# A helical minibinder on the methyltransferase RsmD

The binder covered a patch of the target where an exposed strand runs through a short loop into a helix, with hydrophobic side chains in the middle and charged ones around the rim. The target was the 16S rRNA (guanine(966)-N(2))-methyltransferase RsmD from Clostridia, and the binder was a 66-residue miniprotein with three helices. All structures and binding outcomes here came from computation, not experiment.

Target sequence: MRIIAGSARGRRFDAPEGRNTRPTLDRVKEAMFGMIQFDIENTQVLDLFSGSGSLGLEALSRGGAHCVFCDNDKKSIQVIKHNVEALGFGGRSEVLFGDAFALLPLLSAEKRRFSLVLLDPPYESDFYSRAVNELVRLNLLEDGCIILAEHAFKRPPQFNCPNISCGKTHKYGDAAVTKIIYSEQREEQS

Starting binder: NDDPVEELVEMAVEVIENPGNPNGLEKAEQVLKRFEPYEDDDDNLRYYVSALRILREEMREERERQ

Co-folded model of the target and the binder:
């Protein structure tokens, strides 16, 4: 696996061994970050289902200020910690072990707020809508926060939160990427 | 298999996922008593202990309002 752009461009990093994980293709990762290329600098990043940390590491390389990596698999946490240190991102990273939905209330108790959220849960899960609903309910999002969701093209996520608007969905084979924007309030164009 | 981080995470989940549980404050106190002495042994132990201290204080304040 490798970093596509930014300060660590071309650097390689490890993936968890013995896991049944779907690697994000370089082309999909380039498309995801191309959608936000003018919005990534100085972001507070949450990589909620991190795996190897590929998305969060890319965000940091492209100028994200800080990334919280979450994963419920102990081997993945060890790999993320190794990758963060190897790429020199230790001072801008937090690597948290636990279930995403148990970690979100803890982050909320600490009054954390994020400006970029990266969602790549298992494609068969219903975690997309649940994660977004919890992020909004727990007051974890800055106004204008961007949420990037990688999902199966034939199973687009559905949201019932009034503060969320779904932007363009881009298809990449059987995968798709949808950009979601959080707004604390907007009735009318500003 | 006595991984203290995994044990702390499991016990913390009981507190976090049941916010209306009348025993929530007592469970938070139990977890903190067990793991506070070891919080500096691992970054995740420190994180969870720190976050649970915050939740415990919120639970104490909520109980006082009742």
């Amino acid at each position: 696996m490798r970093i596509i752009a930014g300060s660590a461009r071309g650097r390689r990093f490890d993936a968890p061994e013995g896991r049944n994980t779907r690697p994000t293709l370089d082309r999909v990762k380039e498309a995801m970050f191309g959608m936000i290329q003018f919005d990534i600098e100085n972001t507070q990043v949450l990589d909620l289902f991190s795996g190897s940390g590929s998305l969060g590491l890319e965000a940091l390389s492209r100028g994200g200020a800080h990334c919280v990596f979450c994963d419920n698999d102990k081997k993945s946490i060890q790999v993320i910690k190794h990758n963060v240190e190897a790429l020199g991102f230790g001072g801008r990273s937090e690597v948290l072990f636990g279930d995403a939905f148990a970690l979100l209330p803890l982050l909320s108790a600490e009054k954390r707020r994020f400006s970029l959220v990266l969602l790549d849960p298992p494609y068969e899960s219903d975690f997309y809508s649940r994660a977004v609903n919890e992020l909004v309910r727990l007051n974890l999002l800055e106004d204008g926060c961007i949420i990037l969701a990688e999902h199966a093209f034939k199973r687009p996520p559905q949201f019932n939160c009034p503060n969320i608007s779904c932007g363009k969905t881009h298809k990449y084979g059987d995968a798709a990427v949808t950009k979601i924007i959080y707004s604390e309030q907007r009735e009318e164009q500003s | 298999n006595d991984d203290p981080v995994e044990e702390l995470v499991e016990m913390a989940v009981e507190v976090i996922e049941n916010p209306g549980n009348p025993n929530g404050l007592e469970k938070a106190e139990q977890v903190l008593k067990r793991f506070e002495p070891y919080e500096d042994d691992d970054d995740n132990l420190r994180y969870y202990v720190s976050a649970l201290r915050i939740l415990r204080e919120e639970m104490r304040e909520e109980r006082e309002r009742q």

At the start, binder helix 1 rested on the target's Phe97, Ala102, Pro105 and Leu106, while helix 3 ran from the strand at Val95–Phe97 across to Ala109 and Glu110. Residues numbered above 66 always belong to the target. Each mutant was made from, and compared with, the best design so far, called the parent.

## The strand edge and the Leu106 patch

The first mutant, p.Ile16Arg + p.Asn44Glu + p.Tyr47Ala, was predicted to weaken binding greatly. In the parent, Ile16 of helix 1 lay against the target's Ala102, Pro105 and Leu106. On helix 3, Asn44 hydrogen-bonded to the backbone of Val95 and Phe97, and Tyr47 covered Leu96, Leu106 and Glu110. The mutant had no reliable placement on the target. A charge on a nonpolar patch, a lost amide and a missing ring could each have contributed.

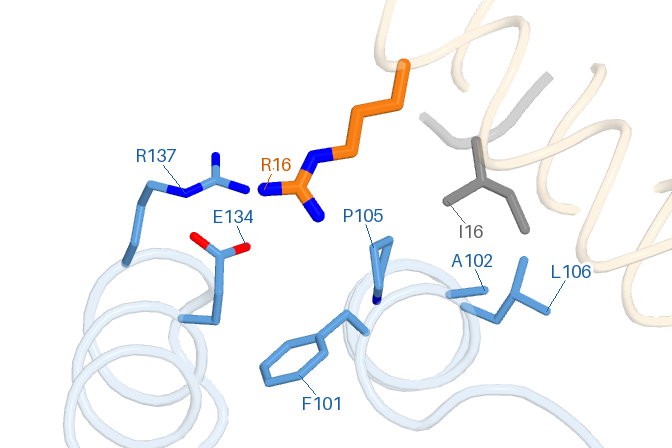
Close-up of p.Ile16Arg laid onto the parent's pose near Ala102, Pro105 and Leu106, with the old side chain gray, the new one orange and target residues blue. Here and below, any dashes link polar atoms that lie close in one sampled model; the description keeps to bonds found in a majority of the models.

With p.Asn44Gly + p.Tyr48Phe + p.Glu58Leu, all on helix 3, predicted affinity fell sharply. Tyr48 had hydrogen-bonded to the target's Phe97 backbone while leaning on Leu103 and Leu106, whereas Glu58 only grazed Ala109. No dependable complex emerged. Glycine lacks the amide of asparagine and phenylalanine the hydroxyl of tyrosine, so the binder probably lost its polar hold on the strand.

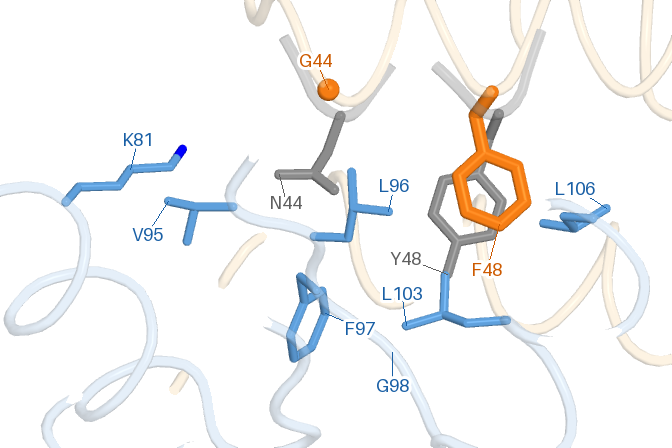
The edits p.Tyr48Phe and p.Asn44Gly, overlaid on the parent's pose beside target Val95, Phe97, Leu103 and Leu106.

The combination p.Ile16Asp + p.Tyr48Lys + p.Ala51Leu was predicted to weaken binding severely. All three original residues had touched the target's Leu106, including the small Ala51 of helix 3. The mutant's position was uncertain, but placing two charges and extra bulk around one leucine offered a plausible explanation.

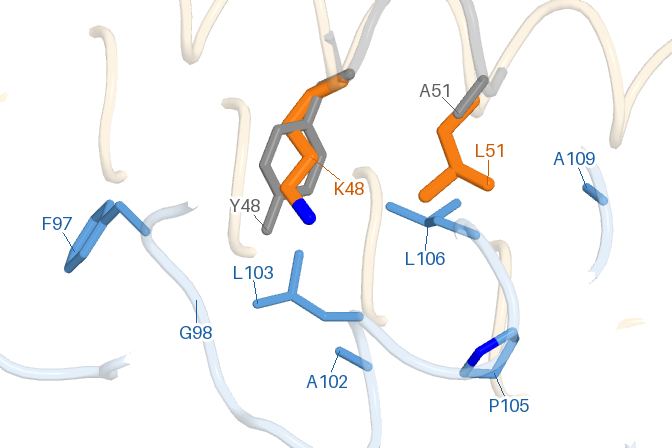
The edits p.Tyr48Lys and p.Ala51Leu, superimposed on the parent's pose near target Phe97, Leu103 and Leu106.

For p.Asp3Arg + p.Leu55Phe, predicted affinity decreased steeply. Asp3, in the binder's N-terminal loop, had formed a salt bridge with the target's Lys74, and Leu55 of helix 3 had rested on Ala109. No convincing binding mode remained. Arginine may have turned attraction to the lysine into repulsion, though this mutant could not separate the two edits.

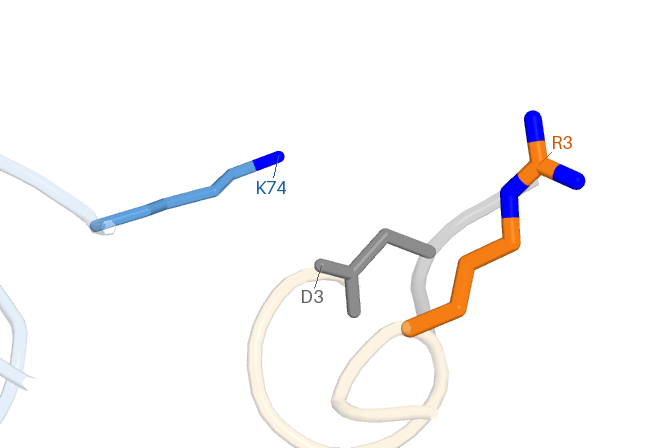
The edit p.Asp3Arg, shown with target Lys74.

A large drop in predicted affinity followed p.Ser50Ala + p.Ala51Val. Ser50 of helix 3 had only brushed the target's Glu110, and Ala51 had sat against Leu106. Modest as these edits were, the mutant could not be placed with confidence. Valine branches close to the backbone and favors helices less than alanine, so it may have fitted poorly where the two proteins came close.

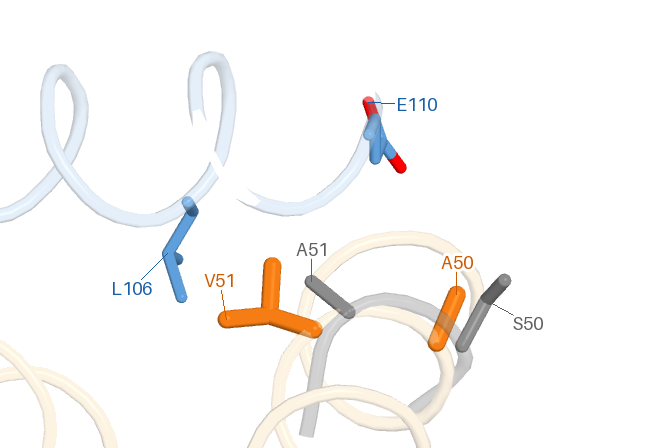
The edits p.Ala51Val and p.Ser50Ala, laid onto the parent's pose by target Leu106 and Glu110.

## Helix 3 and its neighbors

The mutant p.Tyr47Phe + p.Leu55Phe was predicted to strengthen binding greatly, and it became the parent. Phe47 gave up tyrosine's hydrogen bond to the target's Leu107 backbone, but kept its contacts with Leu96, Leu106 and Glu110 and added packing on Leu103 and Leu107. Phe55 made no consistent contact. Elsewhere, binder Asp42 gained a salt bridge to Lys81 and Asp43 engaged Glu94 and the Val95 backbone. Ile16 left Ala102 and Pro105, and Glu17 moved away from the like-charged Asp99.

A purely nonpolar ring probably suited the cluster of leucines, although neither edit was tested alone. Since Phe55 was tolerated here, Arg3 became the likelier cause of the earlier predicted loss.

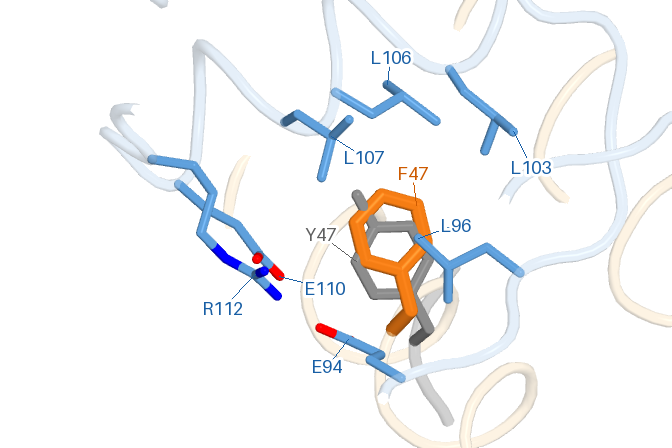
The edit p.Tyr47Phe among target Leu96, Leu103, Leu106, Leu107 and Glu110.

Predicted affinity decreased markedly with p.Ile16Leu + p.Asn44Asp, despite their conservative look. Ile16 had touched the target's Leu106, and Asn44 had still bonded to the backbone of Val95 and Phe97. No trustworthy pose was obtained. Aspartate matches asparagine in shape, but its side chain cannot normally donate a hydrogen bond, a limitation shared by the glutamate and glycine tried earlier. The altered branching at position 16 may also have mattered.

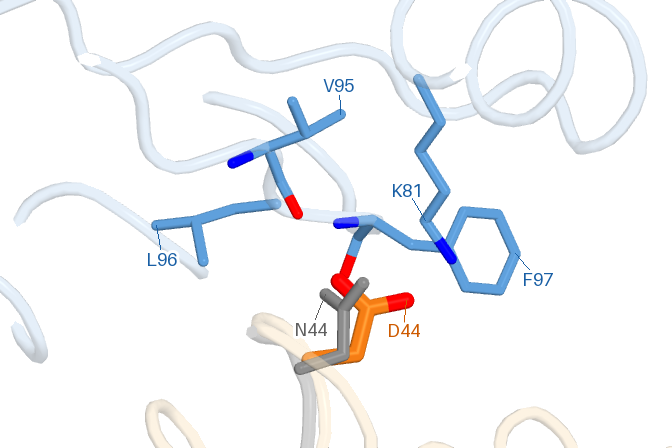
The edit p.Asn44Asp, overlaid on the parent's pose beside target Val95, Leu96 and Phe97.

Next, p.Asp42Glu + p.Asp43His + p.Ala51Met was predicted to weaken binding substantially. Asp42, in the loop before helix 3, had paired with the target's Lys81, while Asp43, at the start of that helix, had contacted Glu94 and Val95. The mutant lacked a credible docked arrangement. Those polar contacts may have been disturbed, and methionine again put a larger side chain at position 51, against Leu106.

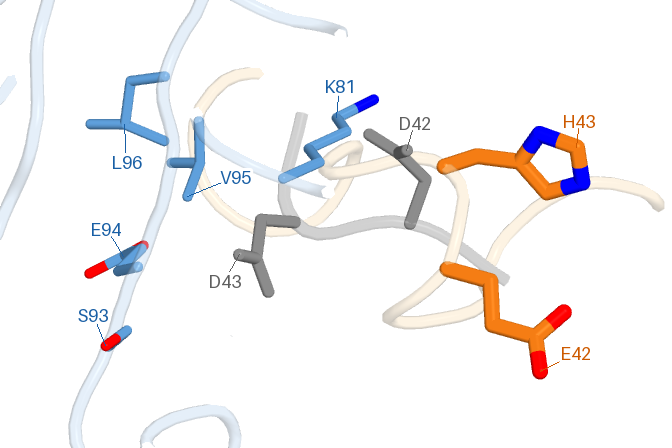
The edits p.Asp43His and p.Asp42Glu, superimposed on the parent's pose near target Lys81, Glu94 and Val95.

The pair p.Glu17Arg + p.Tyr48Arg lowered predicted affinity by a wide margin. Glu17 of helix 1 had scarcely reached the target's Ala102, but Tyr48 had both bonded to the Phe97 backbone and packed against Leu103 and Leu106. The mutant's placement was unresolved. Arginine can donate hydrogen bonds, yet its charged, flexible side chain was probably a poor substitute for a ring between leucines.

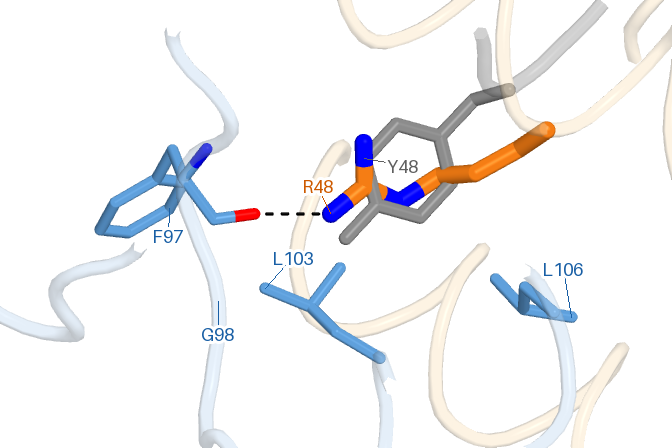
The edit p.Tyr48Arg, shown with target Phe97, Gly98, Leu103 and Leu106.

## The rim of the patch

With p.Arg46Lys + p.Ser50Arg + p.Ile54Ala, all on helix 3, predicted affinity increased, and the edits were carried forward. Lys46 did not keep the salt bridge that Arg46 had made to the target's Glu94. Arg50, however, bridged both Glu94 and Glu110, where serine had only hydrogen-bonded to Glu110. Reaching both acids may have outweighed its closeness to the positive Arg112.

Ala54 kept isoleucine's contact with Ala109 but let go of Glu110. Binder Ala51 now met Glu110, Phe55 met Ala109 and Ile16 regained Pro105, while Asp43 lost its hold on the strand. The smaller residue at 54 may have let the helix settle closer.

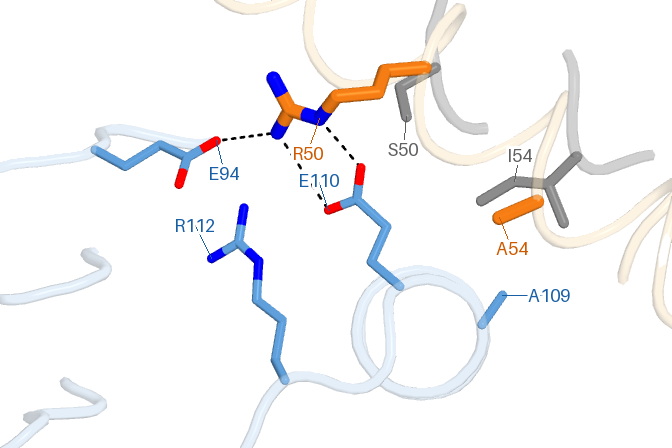
The edits p.Ser50Arg and p.Ile54Ala, with target Glu94, Ala109, Glu110 and Arg112.

The mutant p.Val13Thr + p.Leu52Phe was predicted to strengthen binding and took over as parent. On helix 1, Thr13 packed against the target's Ala102, which valine had barely reached. On helix 3, Phe52 only skimmed Leu106, where leucine had packed. Threonine is about the size of valine, and its hydroxyl may suit a partly exposed edge, but this small exchange of contacts did not clearly explain the gain.

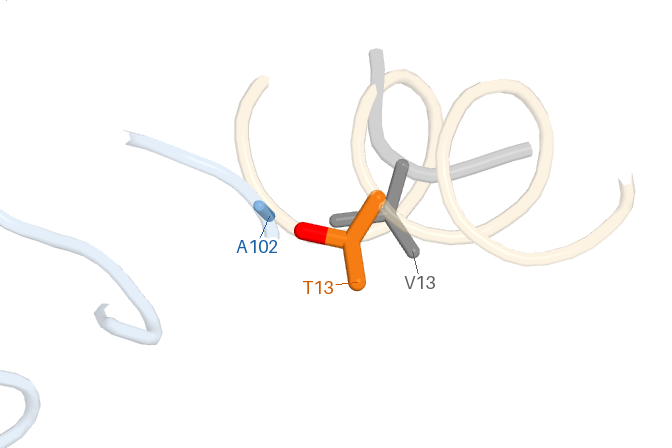
The edit p.Val13Thr next to target Ala102.

Predicted affinity was essentially unchanged by p.Glu17Arg + p.Asp43Gln, so the parent was retained. Arg17 replaced a like-charge approach to the target's Asp99 with a salt bridge. Gln43 lightly touched Lys81, Ser93 and Val95, where aspartate had no lasting contact, and binder Phe52 packed on Leu106. Exposed salt bridges often yield little because water already satisfies both charges. The tolerance of Arg17 also pointed to Arg48 as the cause of the earlier decrease, although the parents differed.

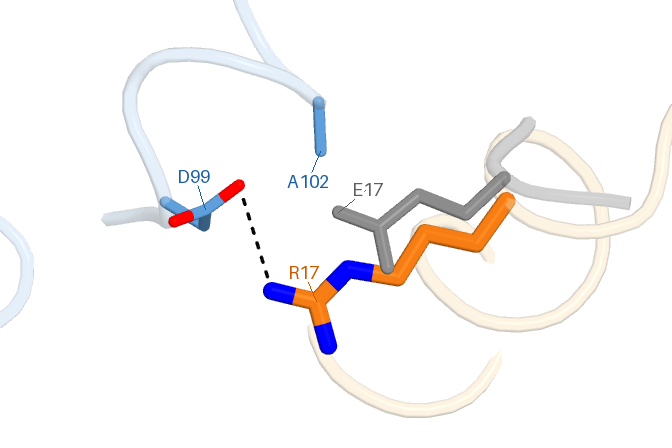
The edit p.Glu17Arg, with target Asp99 and Ala102.

The edits p.Lys27Arg + p.Lys33Ala + p.Glu58Ile left predicted binding about the same and were not kept. Positions 27 and 33, on helix 2, had no steady contact with the target before or after. Ile58 still rested on Ala109 but lost glutamate's salt bridge to Lys111, suggesting that this peripheral charge pair contributed little.

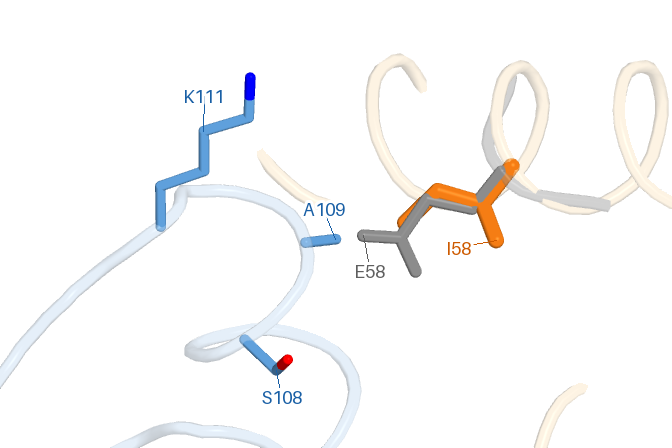
The edit p.Glu58Ile near target Ser108, Ala109 and Lys111.

## The surface from Phe97 to Ala109

The mutant p.Val9Trp + p.Phe52Met was predicted to weaken binding considerably. Val9 of helix 1 had packed against the target's Phe97, whereas Phe52 had hardly touched Leu106. No well-defined complex was found. Tryptophan may have been too large for the space beside Phe97, though methionine also removed a ring that had arrived with a predicted gain.

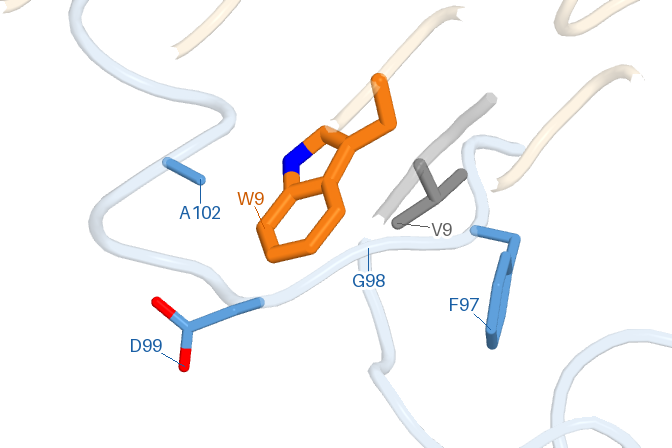
The edit p.Val9Trp, shown with target Phe97, Gly98, Asp99 and Ala102.

Predicted affinity decreased strongly with p.Asp3His + p.Ala51Leu. His3 lost the salt bridge to the target's Lys74. Leu51 kept alanine's contacts with Leu106 and Glu110 and added Ala109, while binder Ala12 gained Leu106 and Asp43 returned to the strand. However, Val9 came off Phe97, and Thr13 and Ile16 came off Ala102. The larger side chain may have shifted the binder, gaining local contacts at the expense of helix 1.

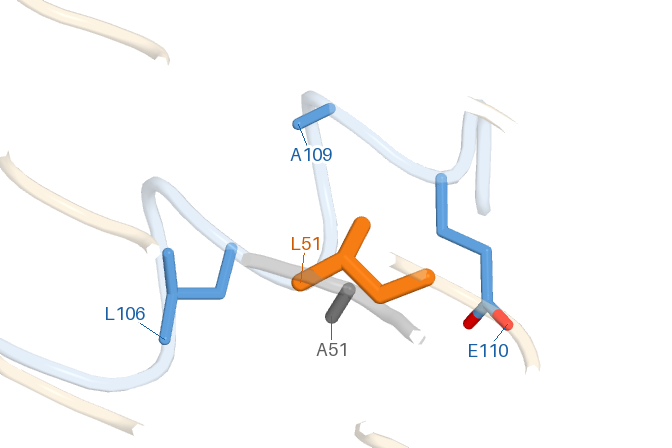
The edit p.Ala51Leu against target Leu106, Ala109 and Glu110.

The mutant p.Phe47Tyr + p.Ala54Thr + p.Phe55Leu was predicted to weaken binding greatly. Tyr47 kept the ring's leucine contacts, touched the target's Glu110 and restored the hydrogen bond to the Leu107 backbone. Thr54 stayed on Ala109, and Phe52 gained packing on Leu106. But Leu55 made no stable contact, whereas Phe55 had by then covered Pro105, Leu106 and Ala109, and Glu58 also slipped off Ala109. The recovered hydrogen bond apparently did not make up for this lost packing. The result supported the two phenylalanines together, without separating them from the effect of Thr54.

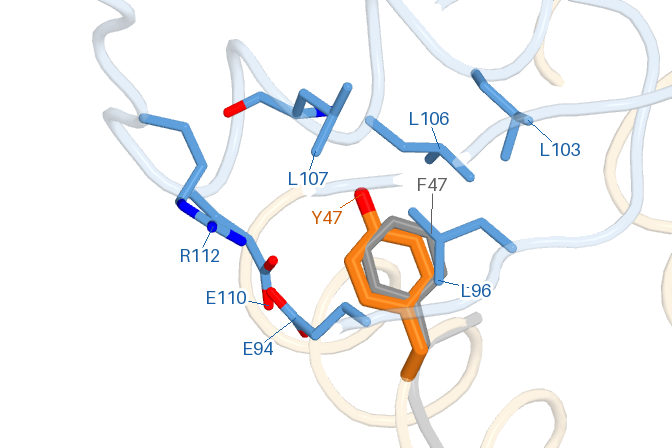
The edit p.Phe47Tyr among target Leu96, Leu106, Leu107 and Glu110.

## The whole interface

The best design carried p.Val13Thr + p.Arg46Lys + p.Tyr47Phe + p.Ser50Arg + p.Leu52Phe + p.Ile54Ala + p.Leu55Phe. Its interface was modelled with confidence, and its predicted affinity was far above that of the starting binder.

Final binder: NDDPVEELVEMATEVIENPGNPNGLEKAEQVLKRFEPYEDDDDNLKFYVRAFRAFREEMREERERQ

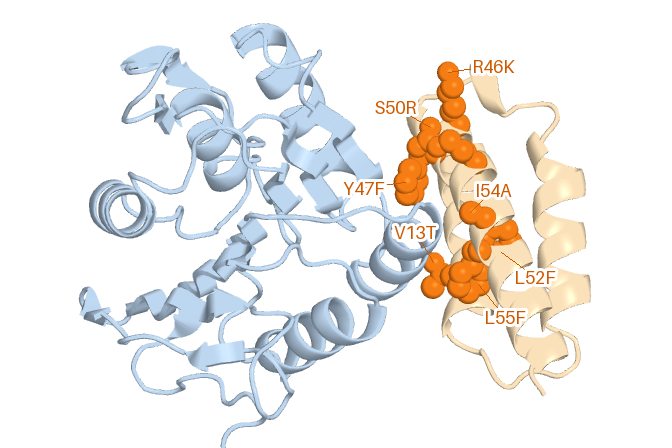
The final complex, with the target pale blue, the binder pale orange and the side chains that differ from the start as orange spheres.

Because edits always came in groups, preferences at single positions remained inferences. The predictions favored nonpolar cover for the target's Leu96, Leu106 and their neighbors, supplied by binder Phe47, Phe55 and Ile16, with small alanines at 51 and 54. Along the target's strand, they favored Asn44 and Tyr48 as backbone hydrogen-bond partners and a compact Val9 against Phe97. At the rim, they favored Asp3 facing Lys74, Arg50 between Glu94 and Glu110, and Thr13 beside Ala102, while charge at 17 and 58 seemed to matter little.

The changes to avoid, on these predictions, were added bulk at binder positions 9 or 51, charges at 16 or 48, and removal of the Asn44 amide, the Tyr48 hydroxyl or the acid at position 3.